The starting design is a 63-residue minibinder, two helices joined by an acidic loop, and its target is a flavin reductase family protein from Actinomadura. All structures and binding outcomes here are computed, not measured.

Target: MTSVDNAAGPTQSAFRRVMGAFPTGVTVLAAMAGRSPRGMTANAVLSLSLDPMLVLAAVKRGGRFASTMAGVREFSVNVLAEQQREIADWFASPVRYEAPDEFAAVAWRRSRRTDAPLLEGAAAHLDCRVVELTPGGDHVVLVGEVLDCAADHDRSPLVWFGGGYCGLDRAAGVRGDGGPRA

Starting design: DESEEERRRKARILFKNYIELKKIVREASGDDSSDDDDGGLSEEQQEILRKLFRPAVKYVYRN

Modelled complex:
């Protein structure tokens, strides 16, 4: 490779803008640090495996939630409903550290299976056991084994698209009994 | 020594304050042309919000 070309690779801003073209759901990952519930908004969550049942999430390194996950065995994935946009903002903001605990401003309950915090009003939740924490640049890859899960199919999900929160609108004119909604 | 009902009441008050202060911070920055940036606050705005939110927490939990 001989040239010093001044065409730099993509900037971080360009990368984020491109990734904004890929819509995702929005979750809050949550765990108990002793008696203190901890949570963090995450949209980098996916179904990794069906056998065993595994989920994968990317967790920003260096924050309170990442430190929490290094010391706990269980966590929840709370799939947010479209009405929970401000809850997504709360768990993405360091403002939550000013309250007596991170869940002081939200309605939640403990999971019967894992003791992990479950957000009331969520569209779905997963109860997970930590399987692996692996470095991934400025993030940690969190793999969880799904121990229990539930969904409220009457609640529409919160969507992250184009660098903003929105709701899901079903495509006009789509009628089918086996389409993508099945 | 707080009842669950009192905790939930405090939570609703605190969340309402958070939402209102976030709106104020966004508007006060003069950077409210965020139709295409519909929820994000800059790091600077986040720090201002933290400073404004501390007293609200203190007030709610002042006993």
């Amino acid at each position: 490779m001989t040239s010093v070309d001044n065409a730099a690779g993509p900037t971080q801003s360009a990368f984020r803008r491109v990734m904004g073209a890929f819509p995702t759901g929005v979750t809050v990952l949550a765990a108990m640090a002793g008696r203190s519930p901890r949570g963090m908004t995450a949209n980098a969550v996916l179904s990794l495996s069906l056998d065993p049942m595994l989920v994968l999430a990317a967790v920003k390194r260096g924050g309170r939630f990442a430190s929490t996950m290094a010391g706990v065995r269980e966590f929840s994935v709370n799939v947010l409903a479209e009405q929970q946009r401000e809850i997504a903002d709360w768990f993405a903001s360091p403002v939550r550290y000013e309250a007596p605990d991170e869940f002081a401003a939200v309605a939640w309950r403990r999971s019967r299976r894992t003791d992990a915090p479950l957000l009331e009003g969520a569209a779905a939740h997963l109860d997970c056991r930590v399987v692996e924490l692996t470095p991934g640049g400025d993030h940690v890859v969190l793999v969880g084994e799904v121990l229990d899960c539930a969904a409220d199919h009457d609640r529409s999900p919160l969507v992250w698209f184009g660098g903003g929160y929105c709701g899901l609108d079903r495509a006009a004119g789509v009628r089918g009994d086996g389409g993508p909604r099945a | 020594d707080e009842s669950e009902e009192e905790r939930r009441r405090k939570a609703r008050i605190l969340f309402k304050n958070y939402i209102e202060l976030k709106k104020i911070v966004r508007e006060a920055s003069g950077d409210d042309s965020s139709d295409d940036d519909d929820g994000g606050l800059s790091e600077e705005q986040q720090e201002i919000l933290r400073k404004l939110f501390r007293p609200a927490v203190k007030y709610v939990y002042r006993n």

On the binder's first helix, A11, L14 and F15 gather around target A105, Y18 lies against target W90 and V95, and K22 pairs with target E86 and D89. On the second, binder F53 covers target W90, V95 and E98, while binder R50 and R54 form salt bridges to that glutamate.

## Round 1: A11W+D38H+R54K

Binder A11 rests against target A105, binder D38 grazes target Y165, and binder R54 pairs with target E98. Set against the starting design, the variant is predicted to bind far worse. It cannot be placed reliably on the target, so contacts offer no explanation, although tryptophan may be too large for the alanine's place.

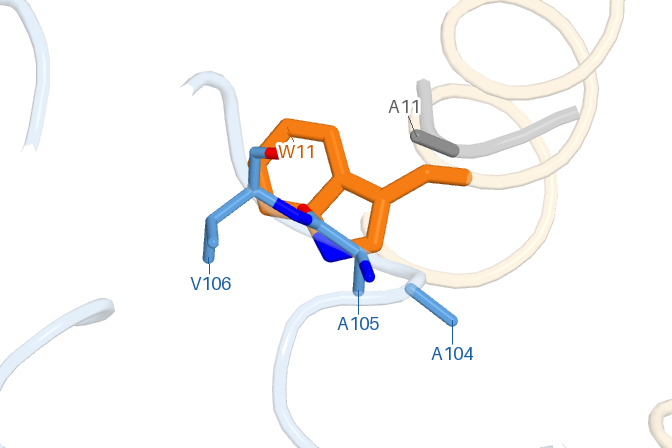
A11W laid onto the earlier pose near target A104, A105 and V106, with the old side chain gray, the new one orange and target residues blue. The close-ups each come from a single predicted structure, whose polar contacts are dashed; the description keeps to bonds found in a majority of the models.

## Round 2: D37E

Binder D37, in the loop, has no lasting contact with the target. Following D37E, the target is expected to be bound better, and the variant becomes the running best. The longer glutamate also lacks a stable partner. Binder L14 newly meets target A104, but the contacts do not clearly explain the gain.

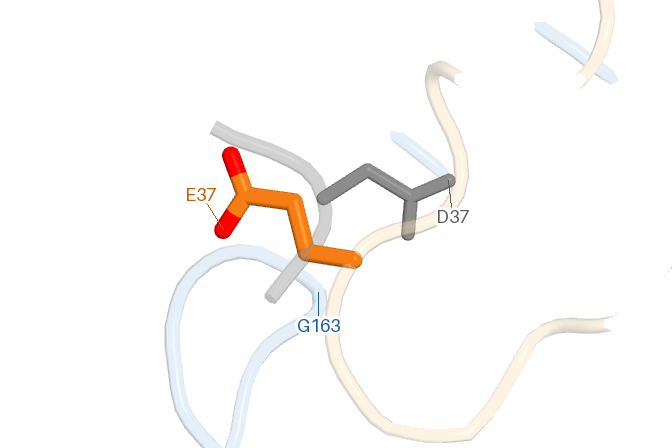
D37E near target G163.

## Round 3: Y18F+D36L+R54K

Binder Y18 touches target D89, W90 and V95 and hydrogen-bonds to the tryptophan's backbone. Binder D36 has no regular partner, and binder R54 pairs with target E98. The predicted consequence for complex formation is a gain, and all three edits carry forward.

The pose shifts, and binder L36 settles among target V26, T41, N43, W160 and Y165. Binder F18 loses the hydrogen bond but adds target S93, while binder K54 touches target E98 without a salt bridge. Burying leucine in a largely nonpolar patch plausibly helps, though no edit is isolated.

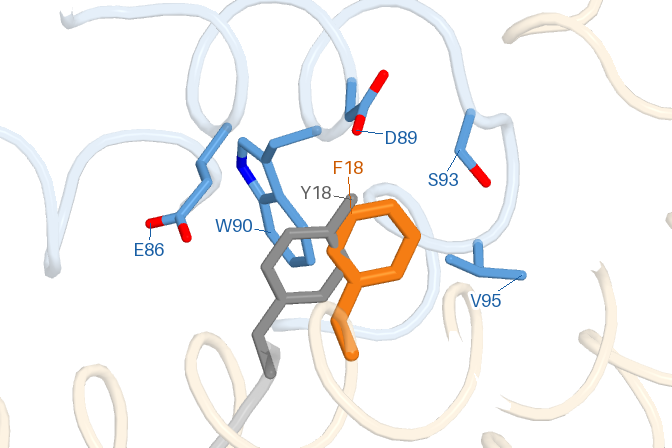
Y18F among target D89, W90, S93 and V95.

## Round 4: A11F

Binder A11, on the first helix, now sits against target A104 and A105. Swapping in A11F is predicted to leave a far weaker binder. The ring reaches target W90 and A99, but binder F15 loses target I87 and A105, suggesting that the added bulk disturbs the helix's fit.

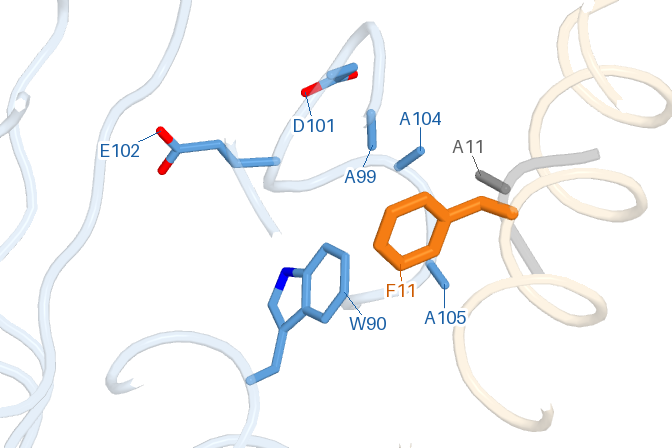
A11F near target W90, A99, A104 and A105.

## Round 5: S34D

Binder S34, in the loop, makes a backbone hydrogen bond to target W160. The variant's computed binding is about the same as that of the running best, which stands. The aspartate leans on target R16 instead, apparently an even trade.

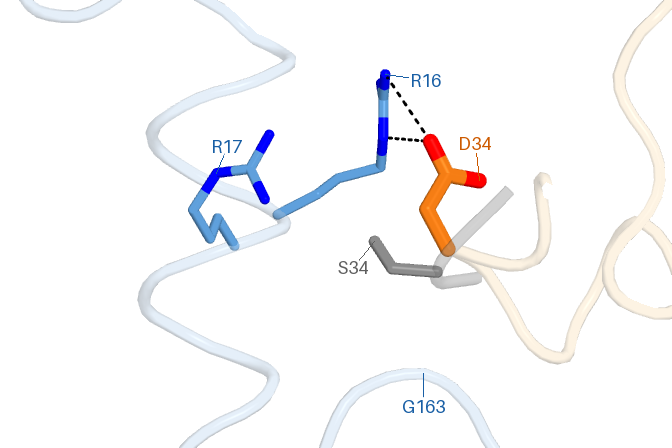
S34D near target R16, R17 and G163.

## Round 6: A11V

The methyl group of binder A11 faces target A104 and A105. Following A11V, the target is predicted to be bound far worse than by the running best. Valine keeps only target A105, and binder F15 loses target I87, although binder R50 gains a salt bridge to target E98. Even a small branched side chain seems too large here.

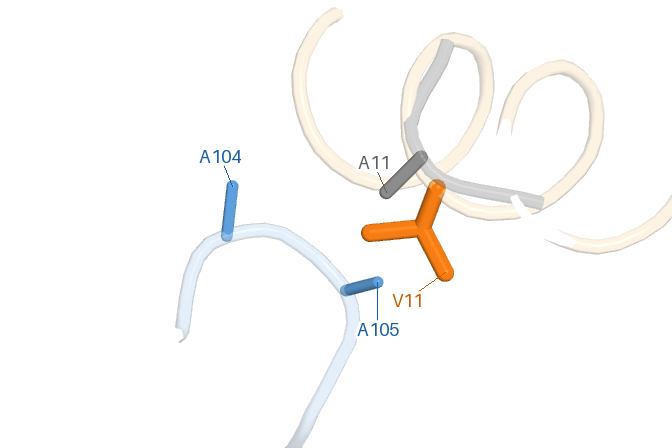
A11V beside target A104 and A105, with the old binder laid onto the new pose.

## Round 7: R7F+K22R+S34D+Y61F

Binder R7, on the first helix, has no stable contact. Binder K22, S34 and Y61 engage target D89, W160 and P100, respectively. The modelled effect on complex formation is a gain, and all four edits enter the running best.

Binder F7 lies across target P100, D101 and A104, binder D34 forms a salt bridge with target R16, and binder E37 reaches target K60. Binder R22 and F61 keep their predecessors' partners. The new aromatic contact may contribute, since S34D alone makes little difference, but the credit cannot be assigned.

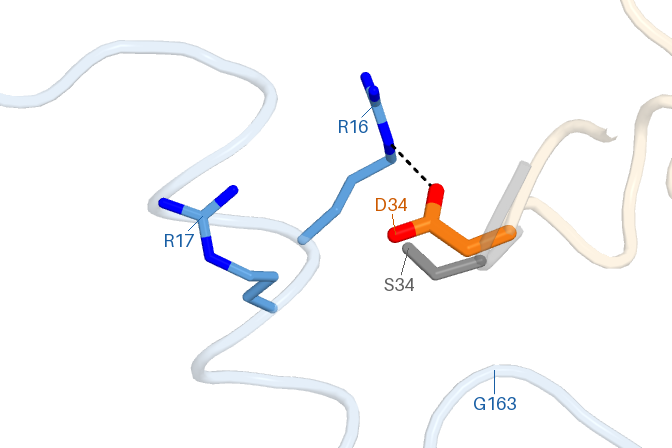
S34D beside target R16, R17 and G163.

## Round 8: R26K

Binder R26, on the first helix, makes no persistent contact. Swapping in R26K is expected to leave an about equally good binder, and the edit is not kept. Lysine likewise stays off the target and preserves the charge, which probably explains the tie.

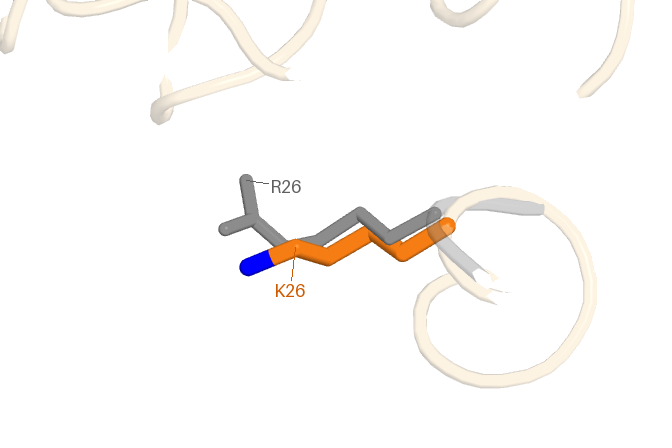
R26K, with no target residue close enough to draw.

## Round 9: L36S+E37S+F61Y

Binder L36 occupies the patch around target W160, binder E37 touches target K60 and hydrogen-bonds to target H139, and binder F61 meets target P100. Set against the running best, the variant has far inferior predicted binding. Binder S36 leaves the patch and S37 only brushes target R16, while binder Y61 retains target P100. Losing the loop's anchors is the likely cause, though the edits are not separated.

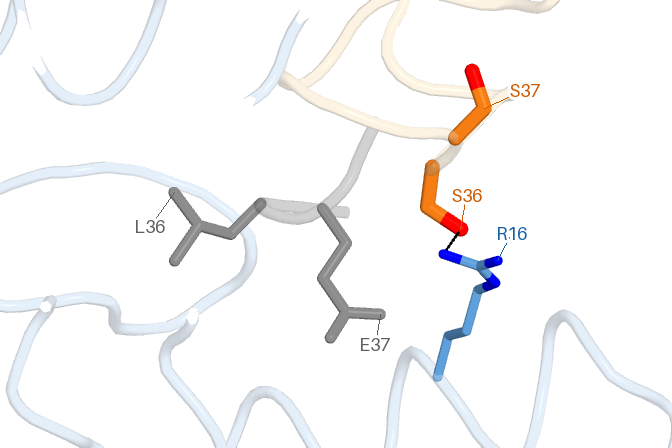
L36S+E37S near target R16, with the old binder laid onto the new pose.

## Round 10: F15M+D34Y+K54Y+V57K

Binder F15 contacts target E86, I87, W90 and A105, binder D34 pairs with target R16, and binder K54 and V57 touch target E98. Following these edits, the target is expected to be bound far worse.

Binder M15 trades target E86 for V106, binder Y34 spreads along the target but forfeits the salt bridge, and binder Y54 scarcely reaches target E98, which now pairs with binder K57. The new contacts may fail to offset losing the ring at binder position 15, but no single cause is established.

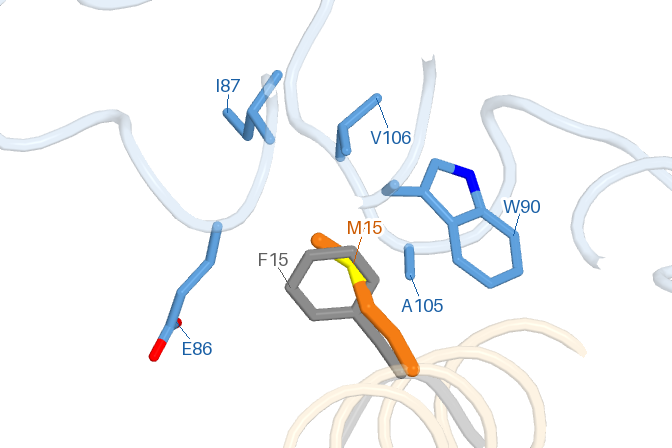
F15M among target E86, I87, W90, A105 and V106.

## Round 11: R12D+R50Y+F53Y

Binder R12 touches target A105, binder R50 meets target V95, and binder F53 covers target W90, V95 and E98. The computed consequence for complex formation is a loss. Both tyrosines keep the old partners, and binder Y50 adds a hydrogen bond to target E98. However, binder D12 nearly leaves target A105 and binder L14 loses target A99, so the first helix may sit less snugly.

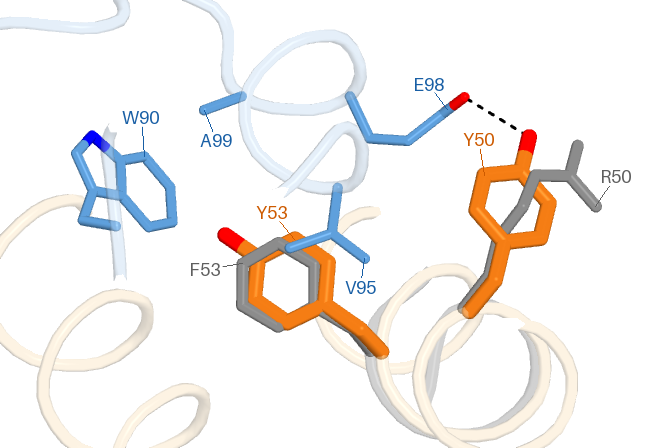
R50Y+F53Y near target W90, V95, E98 and A99.

## Round 12: D34N

Binder D34 forms a salt bridge with target R16. Compared with the running best, the variant is practically indistinguishable in predicted binding and is not adopted. The neutral asparagine touches target G163 instead, implying that the salt bridge is dispensable.

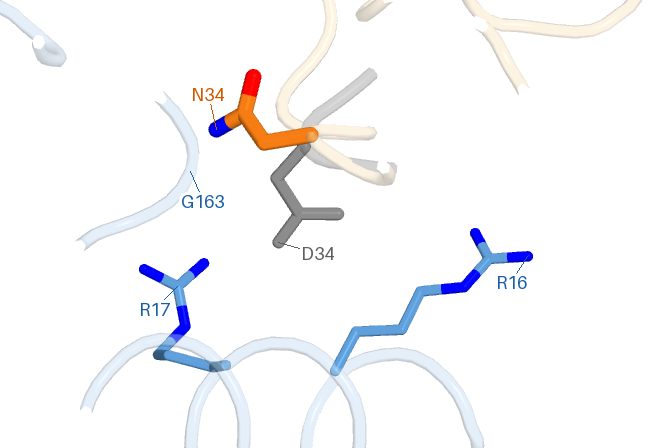
D34N near target R16, R17 and G163.

## Round 13: D38Q+R50Q+F53W

Binder D38 pairs with target K60, binder R50 touches target V95, and binder F53 lies over target W90, V95 and E98. Following these edits, the target is predicted to be bound worse. Binder Q50 and W53 keep those contacts, the latter adding a hydrogen bond to the backbone of target V95. Binder Q38 loses the salt bridge and binder L36 loses target V26, so a loosened loop is one possible reason.

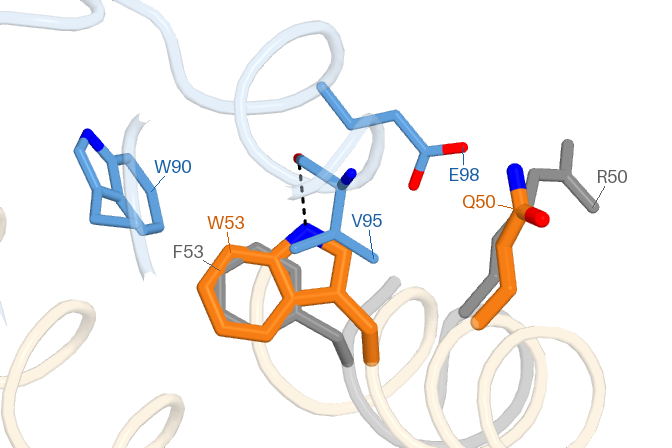
R50Q+F53W near target W90, V95 and E98.

## Round 14: A11V

Binder A11 still abuts target A104 and A105, now with binder F7 one turn away. Swapping in A11V is predicted to give a far weaker binder. Valine keeps both partners, but binder F7, R12 and L14 lose target D101, A105 and A99, respectively. The extra bulk again appears to unseat its neighbours.

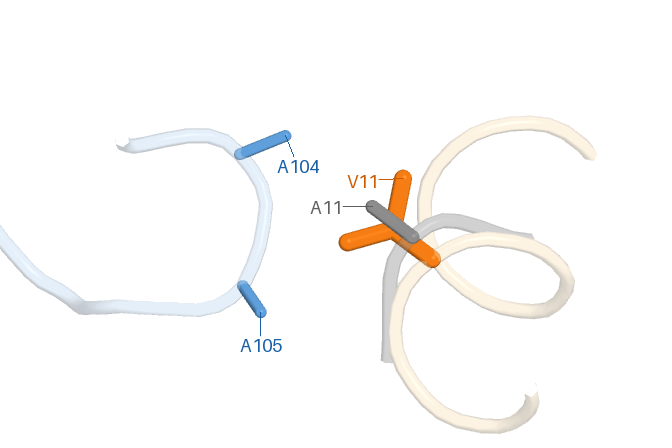
A11V beside target A104 and A105.

## Round 15: F15L+D34S+L36F+F61Y

Binder F15 spans target E86, I87, W90 and A105, while binder D34, L36 and F61 engage target R16, the W160 patch and P100, respectively. The modelled result for complex formation is a loss.

Binder L15 gives up target E86 and I87, binder S34 only skims the surface, and binder L14 loses target A99. Binder F36 holds the patch and adds target A42, and binder Y61 keeps target P100. Reduced coverage at binder position 15 is a plausible but unisolated cause.

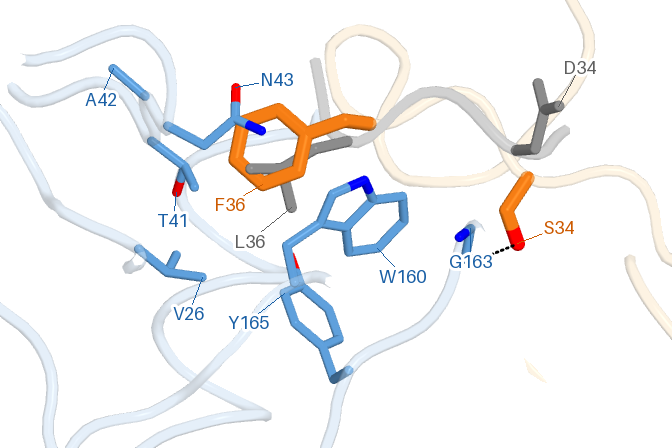
D34S+L36F among target V26, T41, A42, N43, W160 and Y165.

## The final design and what the target favors

The overall best design comes from round 7. It carries R7F+Y18F+K22R+S34D+D36L+D37E+R54K+Y61F and is predicted to bind far better than the start, with a confidently modelled interface.

Final design: DESEEEFRRKARILFKNFIELRKIVREASGDDSDDLEDGGLSEEQQEILRKLFKPAVKYVFRN

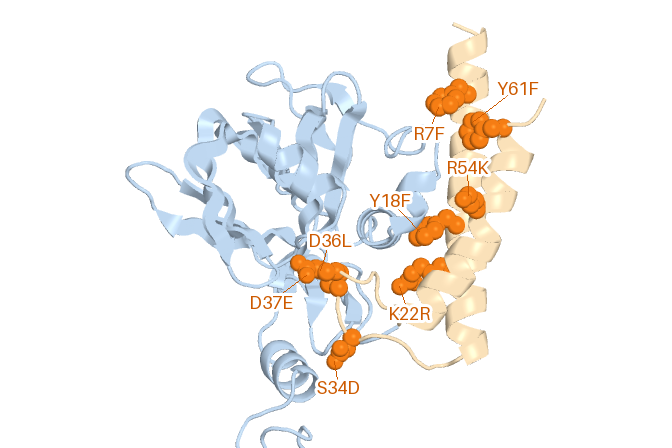
The whole final complex, with the target pale blue, the binder pale orange and side chains that differ from the start as orange spheres.

The predictions favor a nonpolar helical face, with binder F15, F18 and F53 around target W90, binder F7 and F61 at target P100, and a positive charge at binder position 22 opposite target D89. In the loop, they favor a hydrophobic residue such as binder L36 against target V26, W160 and Y165, followed by acidic binder E37 and D38 near target K60. Most of these preferences are inferred from combined edits. Binder position 34 accepts serine, aspartate or asparagine, and position 26 accepts arginine or lysine.

The clearest predicted requirement is a small side chain at binder position 11, where alanine fits against target A104 and A105 and every larger residue tried fares far worse. The predictions also disfavor combinations that remove the ring of binder F15 or strip the loop of its contacts at positions 36 to 38.